Side-chain swaps in a helical minibinder against GreA

The surface covered by the binder on GreA, a bacterial transcription elongation factor, ran from one side of a long helix across short helical segments to a set of neighbouring loops and strands. It offered proline, aliphatic and aromatic side chains for packing, interspersed with serines, charged residues and exposed backbone.

Target sequence: MSQKHLLTQEGLEKFKKELEELEKVKRPEVIERIQEAVAHGDLSENADYAQAKEEQAMIEARIAQLEEMIKNAELISTTSQKKNVVTVGCTVSVLIDGQEKKYTIVGSGEANPTAGRISNESLVGRALIGSKVGDTVHIPTPSGDKKYQVITIT

The binder was an 88-residue minibinder that laid two helices against this surface.

Starting binder sequence: SEEEDRRDERLLRRLRREEVELLDAMNEVVLMMLEILSKDPNGPDGEENRRRLARLARIYKALQQRLNMVRMKMMKAIERLERRARAR

In silico complex, binder last:
Amino acid sequence: MSQKHLLTQEGLEKFKKELEELEKVKRPEVIERIQEAVAHGDLSENADYAQAKEEQAMIEARIAQLEEMIKNAELISTTSQKKNVVTVGCTVSVLIDGQEKKYTIVGSGEANPTAGRISNESLVGRALIGSKVGDTVHIPTPSGDKKYQVITIT
Amino acid sequence: SEEEDRRDERLLRRLRREEVELLDAMNEVVLMMLEILSKDPNGPDGEENRRRLARLARIYKALQQRLNMVRMKMMKAIERLERRARAR
Repeated sequence: MSQKHLLTQEGLEKFKKELEELEKVKRPEVIERIQEAVAHGDLSENADYAQAKEEQAMIEARIAQLEEMIKNAELISTTSQKKNVVTVGCTVSVLIDGQEKKYTIVGSGEANPTAGRISNESLVGRALIGSKVGDTVHIPTPSGDKKYQVITIT
Repeated sequence: SEEEDRRDERLLRRLRREEVELLDAMNEVVLMMLEILSKDPNGPDGEENRRRLARLARIYKALQQRLNMVRMKMMKAIERLERRARAR
């Protein structure tokens, strides 16, 4: 049983492009740096070799992550019928302390909180999923409980 | 074997605990990031808040990467258990 990753079409294409960049550009570059360090002959004091090995490990981990996300991707619509319930893929306008904010609920692999994309697995995302226009949800924050009032769902 | 099943089951319990810990940490980071994002970027603390946000974004990405590795290990352990169950 595999885990499904909820992705927009745009998100899937972005991951495929990143995977291609890593496989065709970054991995060969770091392998070449490692091979050059080995050919030089003294690995015990070579900081460039140590750094290249660390970068290689990060590149391989990211590649494995992307391969798994792409393999198990489940596409969600970015264009949908009028929404009356918050689901993954929705953009929700909420009122917080008198300010309107917009959050898009996405799968964990597409999450980017600084851009307003909130993981469906986060506290905020879980609290908003299932809500309707007019609902108020309470989110504990470092500055205290905040009320998120759902204004629109798109 | 039953011993292999028990090993994979113990591994899954450890990985599930680690997954919970990572999700909890990521939730804390998200709440801090959203609180900073709610502030006036041109206010008196704007530059400091941008630096704090950048640090939190790096932490979030690192936690994200670690979570994905934990989940990949869980998936592989589950696949091993499923293969052995089908062979019975």

All structures and effects on binding described here were inferred by computation, and none was observed in an experiment. Each candidate was made from, and compared with, the best design up to that point, called the parent sequence.

1. Phenylalanine in place of Leu37, phenylalanine in place of Tyr60 and serine in place of Ile78 greatly reduced predicted binding. In the starting binder, Tyr60 on the second helix lay against the target's Ala111 and Pro113. Leu37 on the first helix only grazed target Lys101, Pro113 and Thr114, as Ile78 did target Met1. The candidate could not be placed reliably on GreA, so there were no new contacts to read. Loss of the tyrosine hydroxyl or added bulk at position 37 may have mattered, but the swaps could not be judged separately.

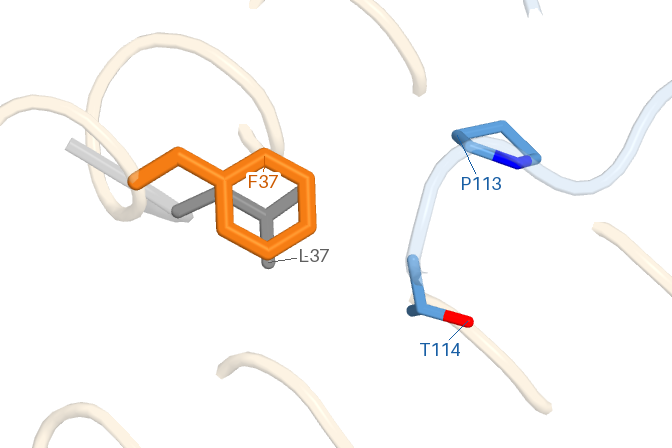
Phenylalanine in place of binder Leu37, with the old side chain in gray, the new one in orange and target Pro113 and Thr114 in blue. Only one of the repeated predictions is pictured each time, with dashes for its possible hydrogen bonds; some don't hold up in repeat predictions, and the text doesn't count them.

2. With leucine in place of Glu35 and lysine in place of Met75, the binder was predicted to bind far more weakly. Glu35 had made a hydrogen bond to Ser143 in a target loop, and Met75 had rested on Glu68 of the target's long helix. No dependable complex emerged. A leucine side chain cannot form that hydrogen bond, which was one plausible cost, and any attraction between the new lysine and target Glu68 was evidently not enough to hold the complex.

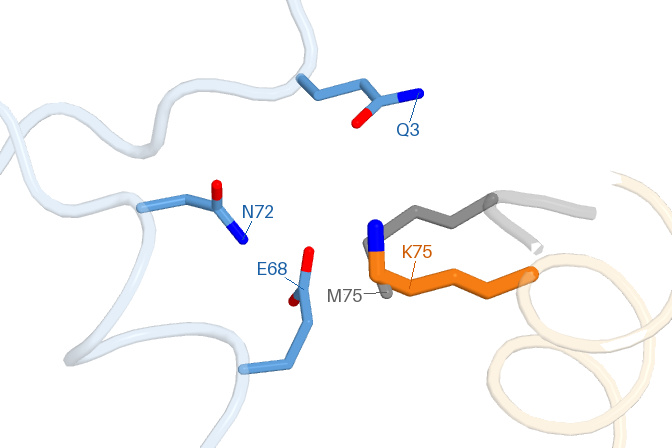
Lysine in place of binder Met75, near target Gln3, Glu68 and Asn72.

3. A candidate carrying tyrosine in place of Leu34, phenylalanine in place of Gln65 and tyrosine in place of Met75 was strongly disfavored by the calculation. Leu34 had nestled against Tyr103 and Ile118 on the target's strands, while binder Gln65 brushed target Met58 and Met75 lay on target Glu68. The model found no convincing arrangement with the aromatic rings. Crowding at position 34 was a reasonable suspicion, although the other rings could have contributed.

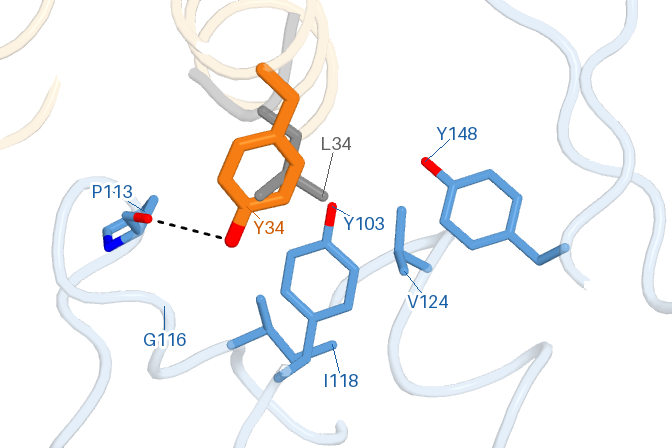
Tyrosine in place of binder Leu34, among target residues including Tyr103, Pro113, Ile118 and Val124.

4. Aspartate in place of Leu23, as a single swap, reduced predicted binding sharply. The leucine had made only glancing contact with target Glu121, yet the candidate had no well-defined position on the target. With so little packing to lose, the likelier explanation was repulsion between the new carboxylate and that glutamate. Aspartate's low helix propensity may have added to the cost.

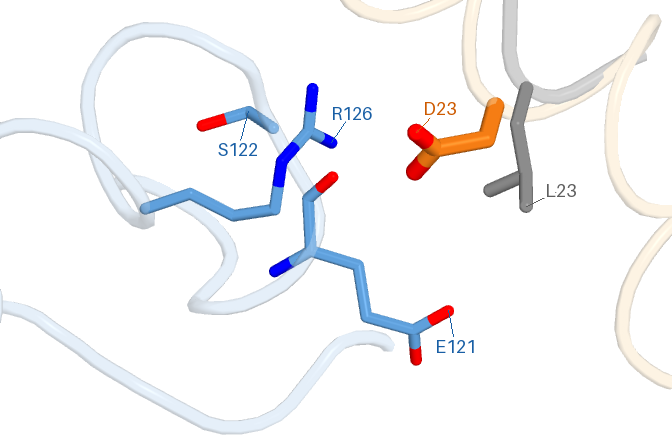
Aspartate in place of binder Leu23, overlaid on the parent's pose beside target Glu121, Ser122 and Arg126.

5. Alanine in place of Leu34 together with isoleucine in place of Leu53 gave much weaker predicted binding. Leu34 had met target Tyr103 and Ile118, and Leu53 had leaned on target Thr114. The new complex was too uncertain to interpret. Alanine would probably have fallen short of the hydrophobic patch on the strands, while the branching of isoleucine close to the backbone could have altered the fit at position 53. Neither swap was tested alone.

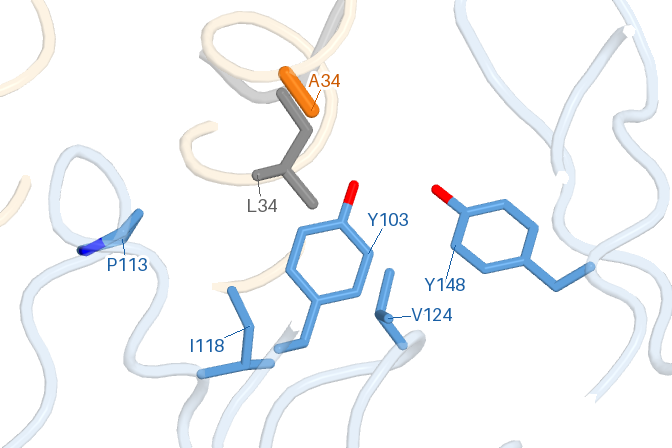
Alanine in place of binder Leu34, overlaid on the parent's pose with target Tyr103, Pro113, Ile118, Val124 and Tyr148.

6. Lysine in place of Glu35 and arginine in place of Tyr60 were heavily disfavored as a pair, and the starting design remained the parent sequence. One swap reversed the charge of the residue bonded to target Ser143. The other put a flexible cation where an aromatic ring had covered target Ala111 and Pro113. Aromatic faces sit well on proline rings, so either change could have been costly, but there was no trustworthy structure in which to check.

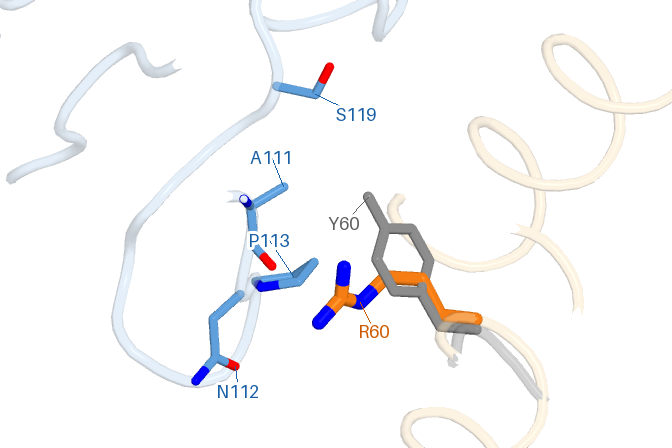
Arginine in place of binder Tyr60, overlaid on the parent's pose near target Ala111, Asn112, Pro113 and Ser119.

7. Aspartate in place of Asn27, on its own, improved predicted binding, and this candidate became the parent sequence. Both side chains sat against target Ser122 and Leu123 and formed a hydrogen bond to the Leu123 backbone, so the contacts alone did not explain the gain. Leu123 lay at the start of a target helix, where free backbone NH groups commonly welcome a negative charge. A carboxylate of nearly the same shape as the amide may therefore have made a better version of the same interaction.

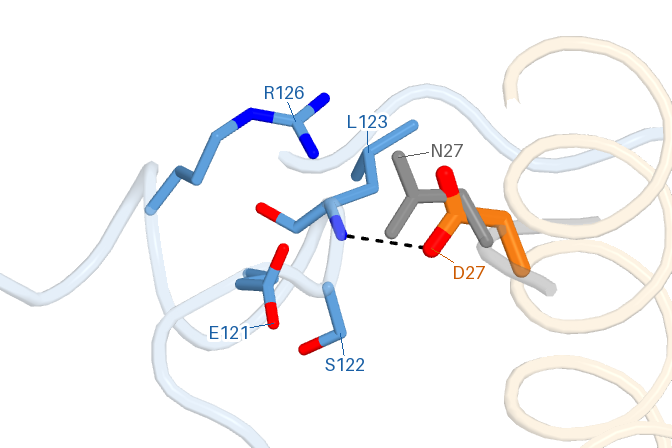
Aspartate in place of binder Asn27, beside target Glu121, Ser122, Leu123 and Arg126.

8. The next candidate combined threonine in place of Ser38, isoleucine in place of Tyr60 and lysine in place of Met75, and it was predicted to bind much more weakly. In the new parent, Ser38 only skimmed target Gln99 and Lys101, and Met75 no longer had a consistent partner. Tyr60 still covered target Ala111 and Pro113, which made the loss of its ring the leading suspect. That remained an inference, since the swaps came together and no reliable binding mode was found.

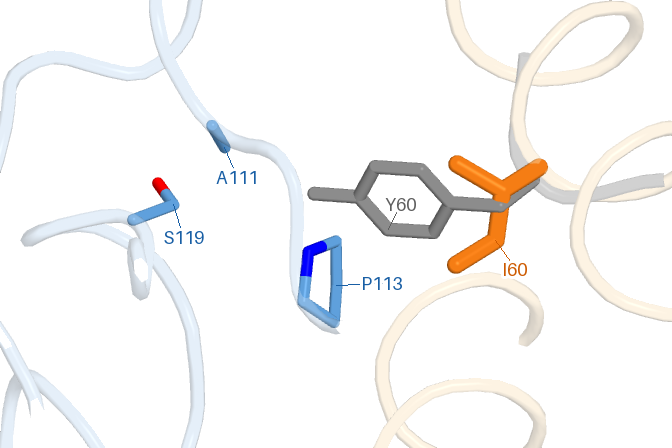
Isoleucine in place of binder Tyr60, overlaid on the parent's pose with target Ala111, Pro113 and Ser119.

9. Methionine in place of Leu23, methionine in place of Leu37 and serine in place of Met75 were together favored by the calculation, and all three were carried forward. Leu37 had been making a backbone hydrogen bond to target Lys101, whereas Met37 settled against target Pro113 and Thr114. Met23 kept the light touch on target Glu121, Ser75 came just within reach of target Ser2 and Glu68, and binder Gln65 gained a backbone hydrogen bond to the target's own Gln65. The longer, unbranched chain at position 37 may have followed the surface better, though the credit belonged to the set.

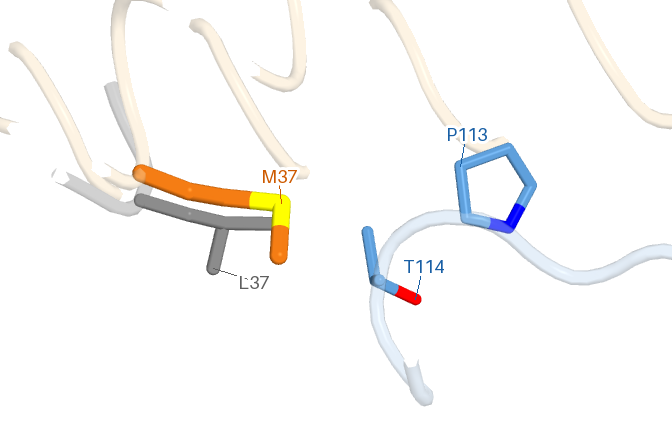
Methionine in place of binder Leu37, next to target Pro113 and Thr114.

10. With serine in place of Met23, leucine in place of Met33 and tyrosine in place of Gln64, predicted binding was reduced. Ser23 lost touch with target Glu121, while Leu33 preserved the packing against target Pro113 and Thr114. Gln64 had hydrogen bonded to the backbone of target Ser108 and Ala111; the tyrosine instead lay on Ser108 and Gly109 and bonded to the Gly109 backbone. Elsewhere, binder Leu53 came away from target Thr114, and binder Gln65 lost its hydrogen bond. The ring may have made its contacts at the expense of the surrounding fit.

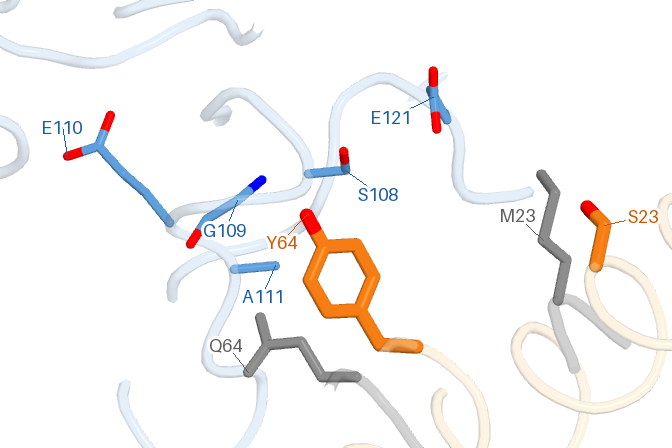
Tyrosine in place of binder Gln64 and serine in place of Met23, with target Ser108, Gly109, Glu110, Ala111 and Glu121.

11. Leucine in place of Val30 and isoleucine in place of Asn68 produced a candidate predicted to bind more tightly, which took over as the parent sequence. Valine had scarcely reached target Pro113, but leucine packed against both Pro113 and Val124. Ile68 kept the asparagine's contact with target Gln65 and added target Met69. Nearby, binder Met69 gained packing on target Gln65, as did binder Met72 on target Glu68. Both swaps appeared to extend nonpolar contact, one on each binder helix, and their shares of the gain could not be separated.

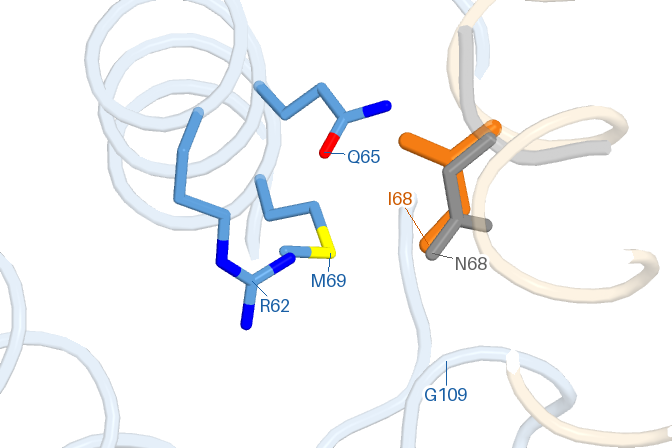
Isoleucine in place of binder Asn68, near target Arg62, Gln65, Met69 and Gly109.

12. When phenylalanine stood in place of Asp27 and glutamate in place of Met69, predicted binding was greatly reduced. Asp27 had fitted against target Ser122 and Leu123 and bonded to the latter's backbone, while binder Met69 had rested on target Gln65. The calculation could not settle on a complex. Phenylalanine is much larger than aspartate and cannot reproduce its hydrogen bond, which probably hurt, although the new charge at position 69 could have done so too.

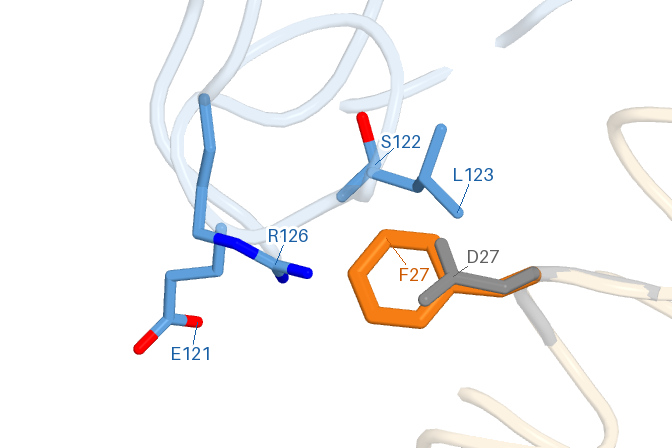
Phenylalanine in place of binder Asp27, overlaid on the parent's pose beside target Glu121, Ser122, Leu123 and Arg126.

13. A candidate with glutamine in place of Leu30, aspartate in place of Glu35 and arginine in place of Ile68 was disfavored. Gln30 stayed on target Pro113, exchanged Val124 for Ile118 and hydrogen bonded to Ser122. Asp35 retained the bond to target Ser143, and binder Leu34 regained contact with target Ile118. Arg68 still packed against target Gln65 and Met69 and added a bond to the Gly109 backbone, but brought its charge close to target Arg62. Binder Met72 also lost target Ala64. Charge repulsion and the cost of stripping water from polar groups may have outweighed the added hydrogen bonds.

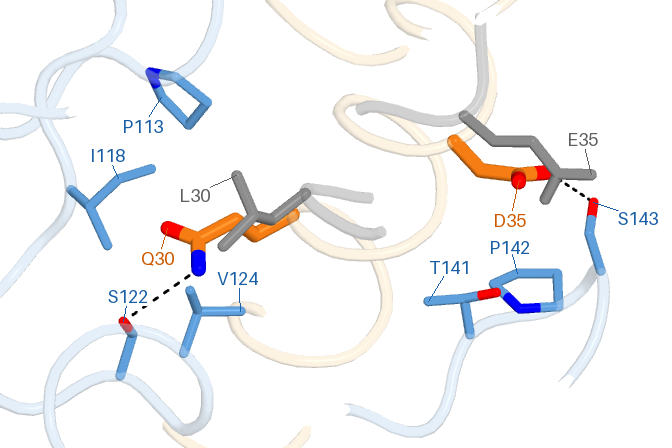
Glutamine in place of binder Leu30 and aspartate in place of Glu35, with target residues including Pro113, Ile118, Ser122, Val124 and Ser143.

14. Arginine in place of Met23, isoleucine in place of Asp27 and histidine in place of Leu53 led to far weaker predicted binding. In the parent, Met23 had brushed target Glu121, Asp27 had engaged target Ser122 and Leu123, and Leu53 had lain on target Thr114. No credible placement was obtained for the candidate. As with phenylalanine, a nonpolar side chain at position 27 could not have bonded to the target backbone, but the accompanying swaps again prevented a firm assignment.

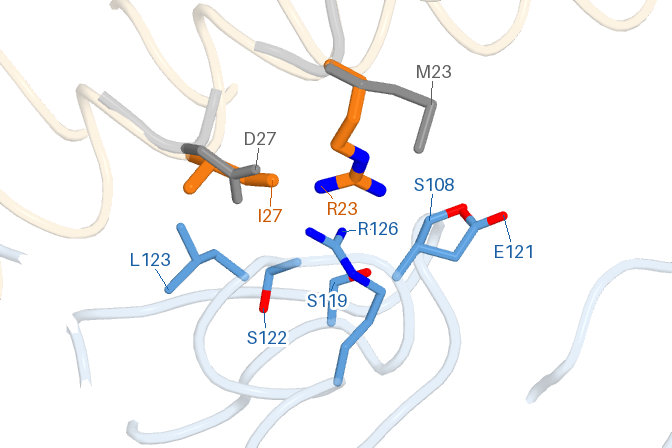
Isoleucine in place of binder Asp27 and arginine in place of Met23, overlaid on the parent's pose near target Glu121, Ser122, Leu123 and Arg126.

15. Methionine in place of Tyr60, isoleucine in place of Gln64 and methionine in place of Gln65 were strongly disfavored by the calculation, and the parent sequence was kept. The binder shifted on the target. Met60 lay on target Ala57 instead of Ala111 and Pro113, and Ile64 met target Met58 instead of bonding to the backbone of Ser108 and Ala111. Met65 lost the bond to target Gln65 and found no lasting partner. Binder Ile68, Met69 and Met72 lost their respective contacts with target Met69, Gln65 and Glu68. The original ring and amides had probably helped to hold the second helix in register.

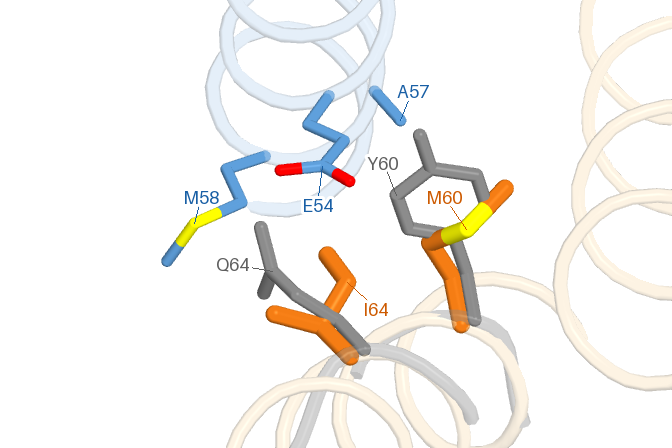
Isoleucine in place of binder Gln64 and methionine in place of Tyr60, with the parent overlaid on the candidate near target Glu54, Ala57 and Met58.

The best design overall was candidate 11, which had a confidently modelled interface and was predicted to bind far more tightly than the starting design. It differed from the start by carrying Met23, Asp27, Leu30, Met37, Ile68 and Ser75.

Final binder sequence: SEEEDRRDERLLRRLRREEVELMDAMDEVLLMMLEIMSKDPNGPDGEENRRRLARLARIYKALQQRLIMVRMKMSKAIERLERRARAR

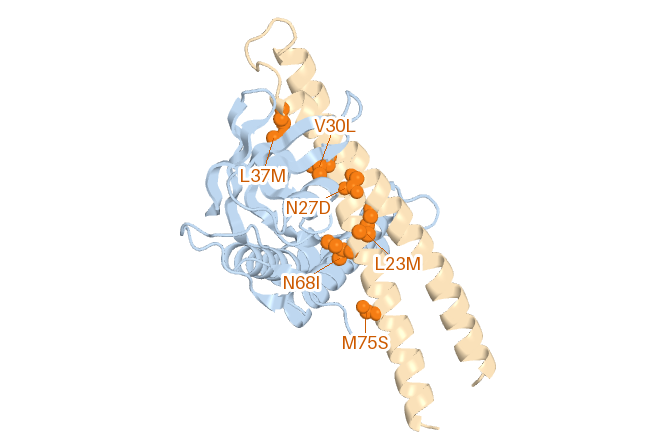
The whole final complex, with GreA in pale blue, the binder in pale orange and the side chains that differ from the start as orange spheres.

On the binder's first helix, the predictions favored a small, negatively charged hydrogen bond acceptor at position 27, facing the backbone of target Leu123. This aspartate was the only gain traced to a single swap. Beside it they favored a nonpolar face, with Leu30, Met33 and Met37 around target Pro113, Leu31 on target Thr141 and Pro142, and Leu34 on target Tyr103. An acidic residue at position 35 supplied the bond to target Ser143.

On the second helix, the favored design kept Leu53 on target Thr114, the Tyr60 ring over target Ala111 and Pro113, the Gln64 amide bonded to target backbone, and Arg71 in a salt bridge with target Glu121. Hydrophobic side chains at binder positions 68, 69 and 72 suited the target's long helix.

The predictions argued directly against aspartate at position 23, next to target Glu121. With less certainty, because these swaps came in groups, they also argued against nonpolar residues at position 27, glutamine at 30, a much smaller or larger residue at 34, arginine at 68 near target Arg62, and the replacements tried for binder Tyr60 and Gln64.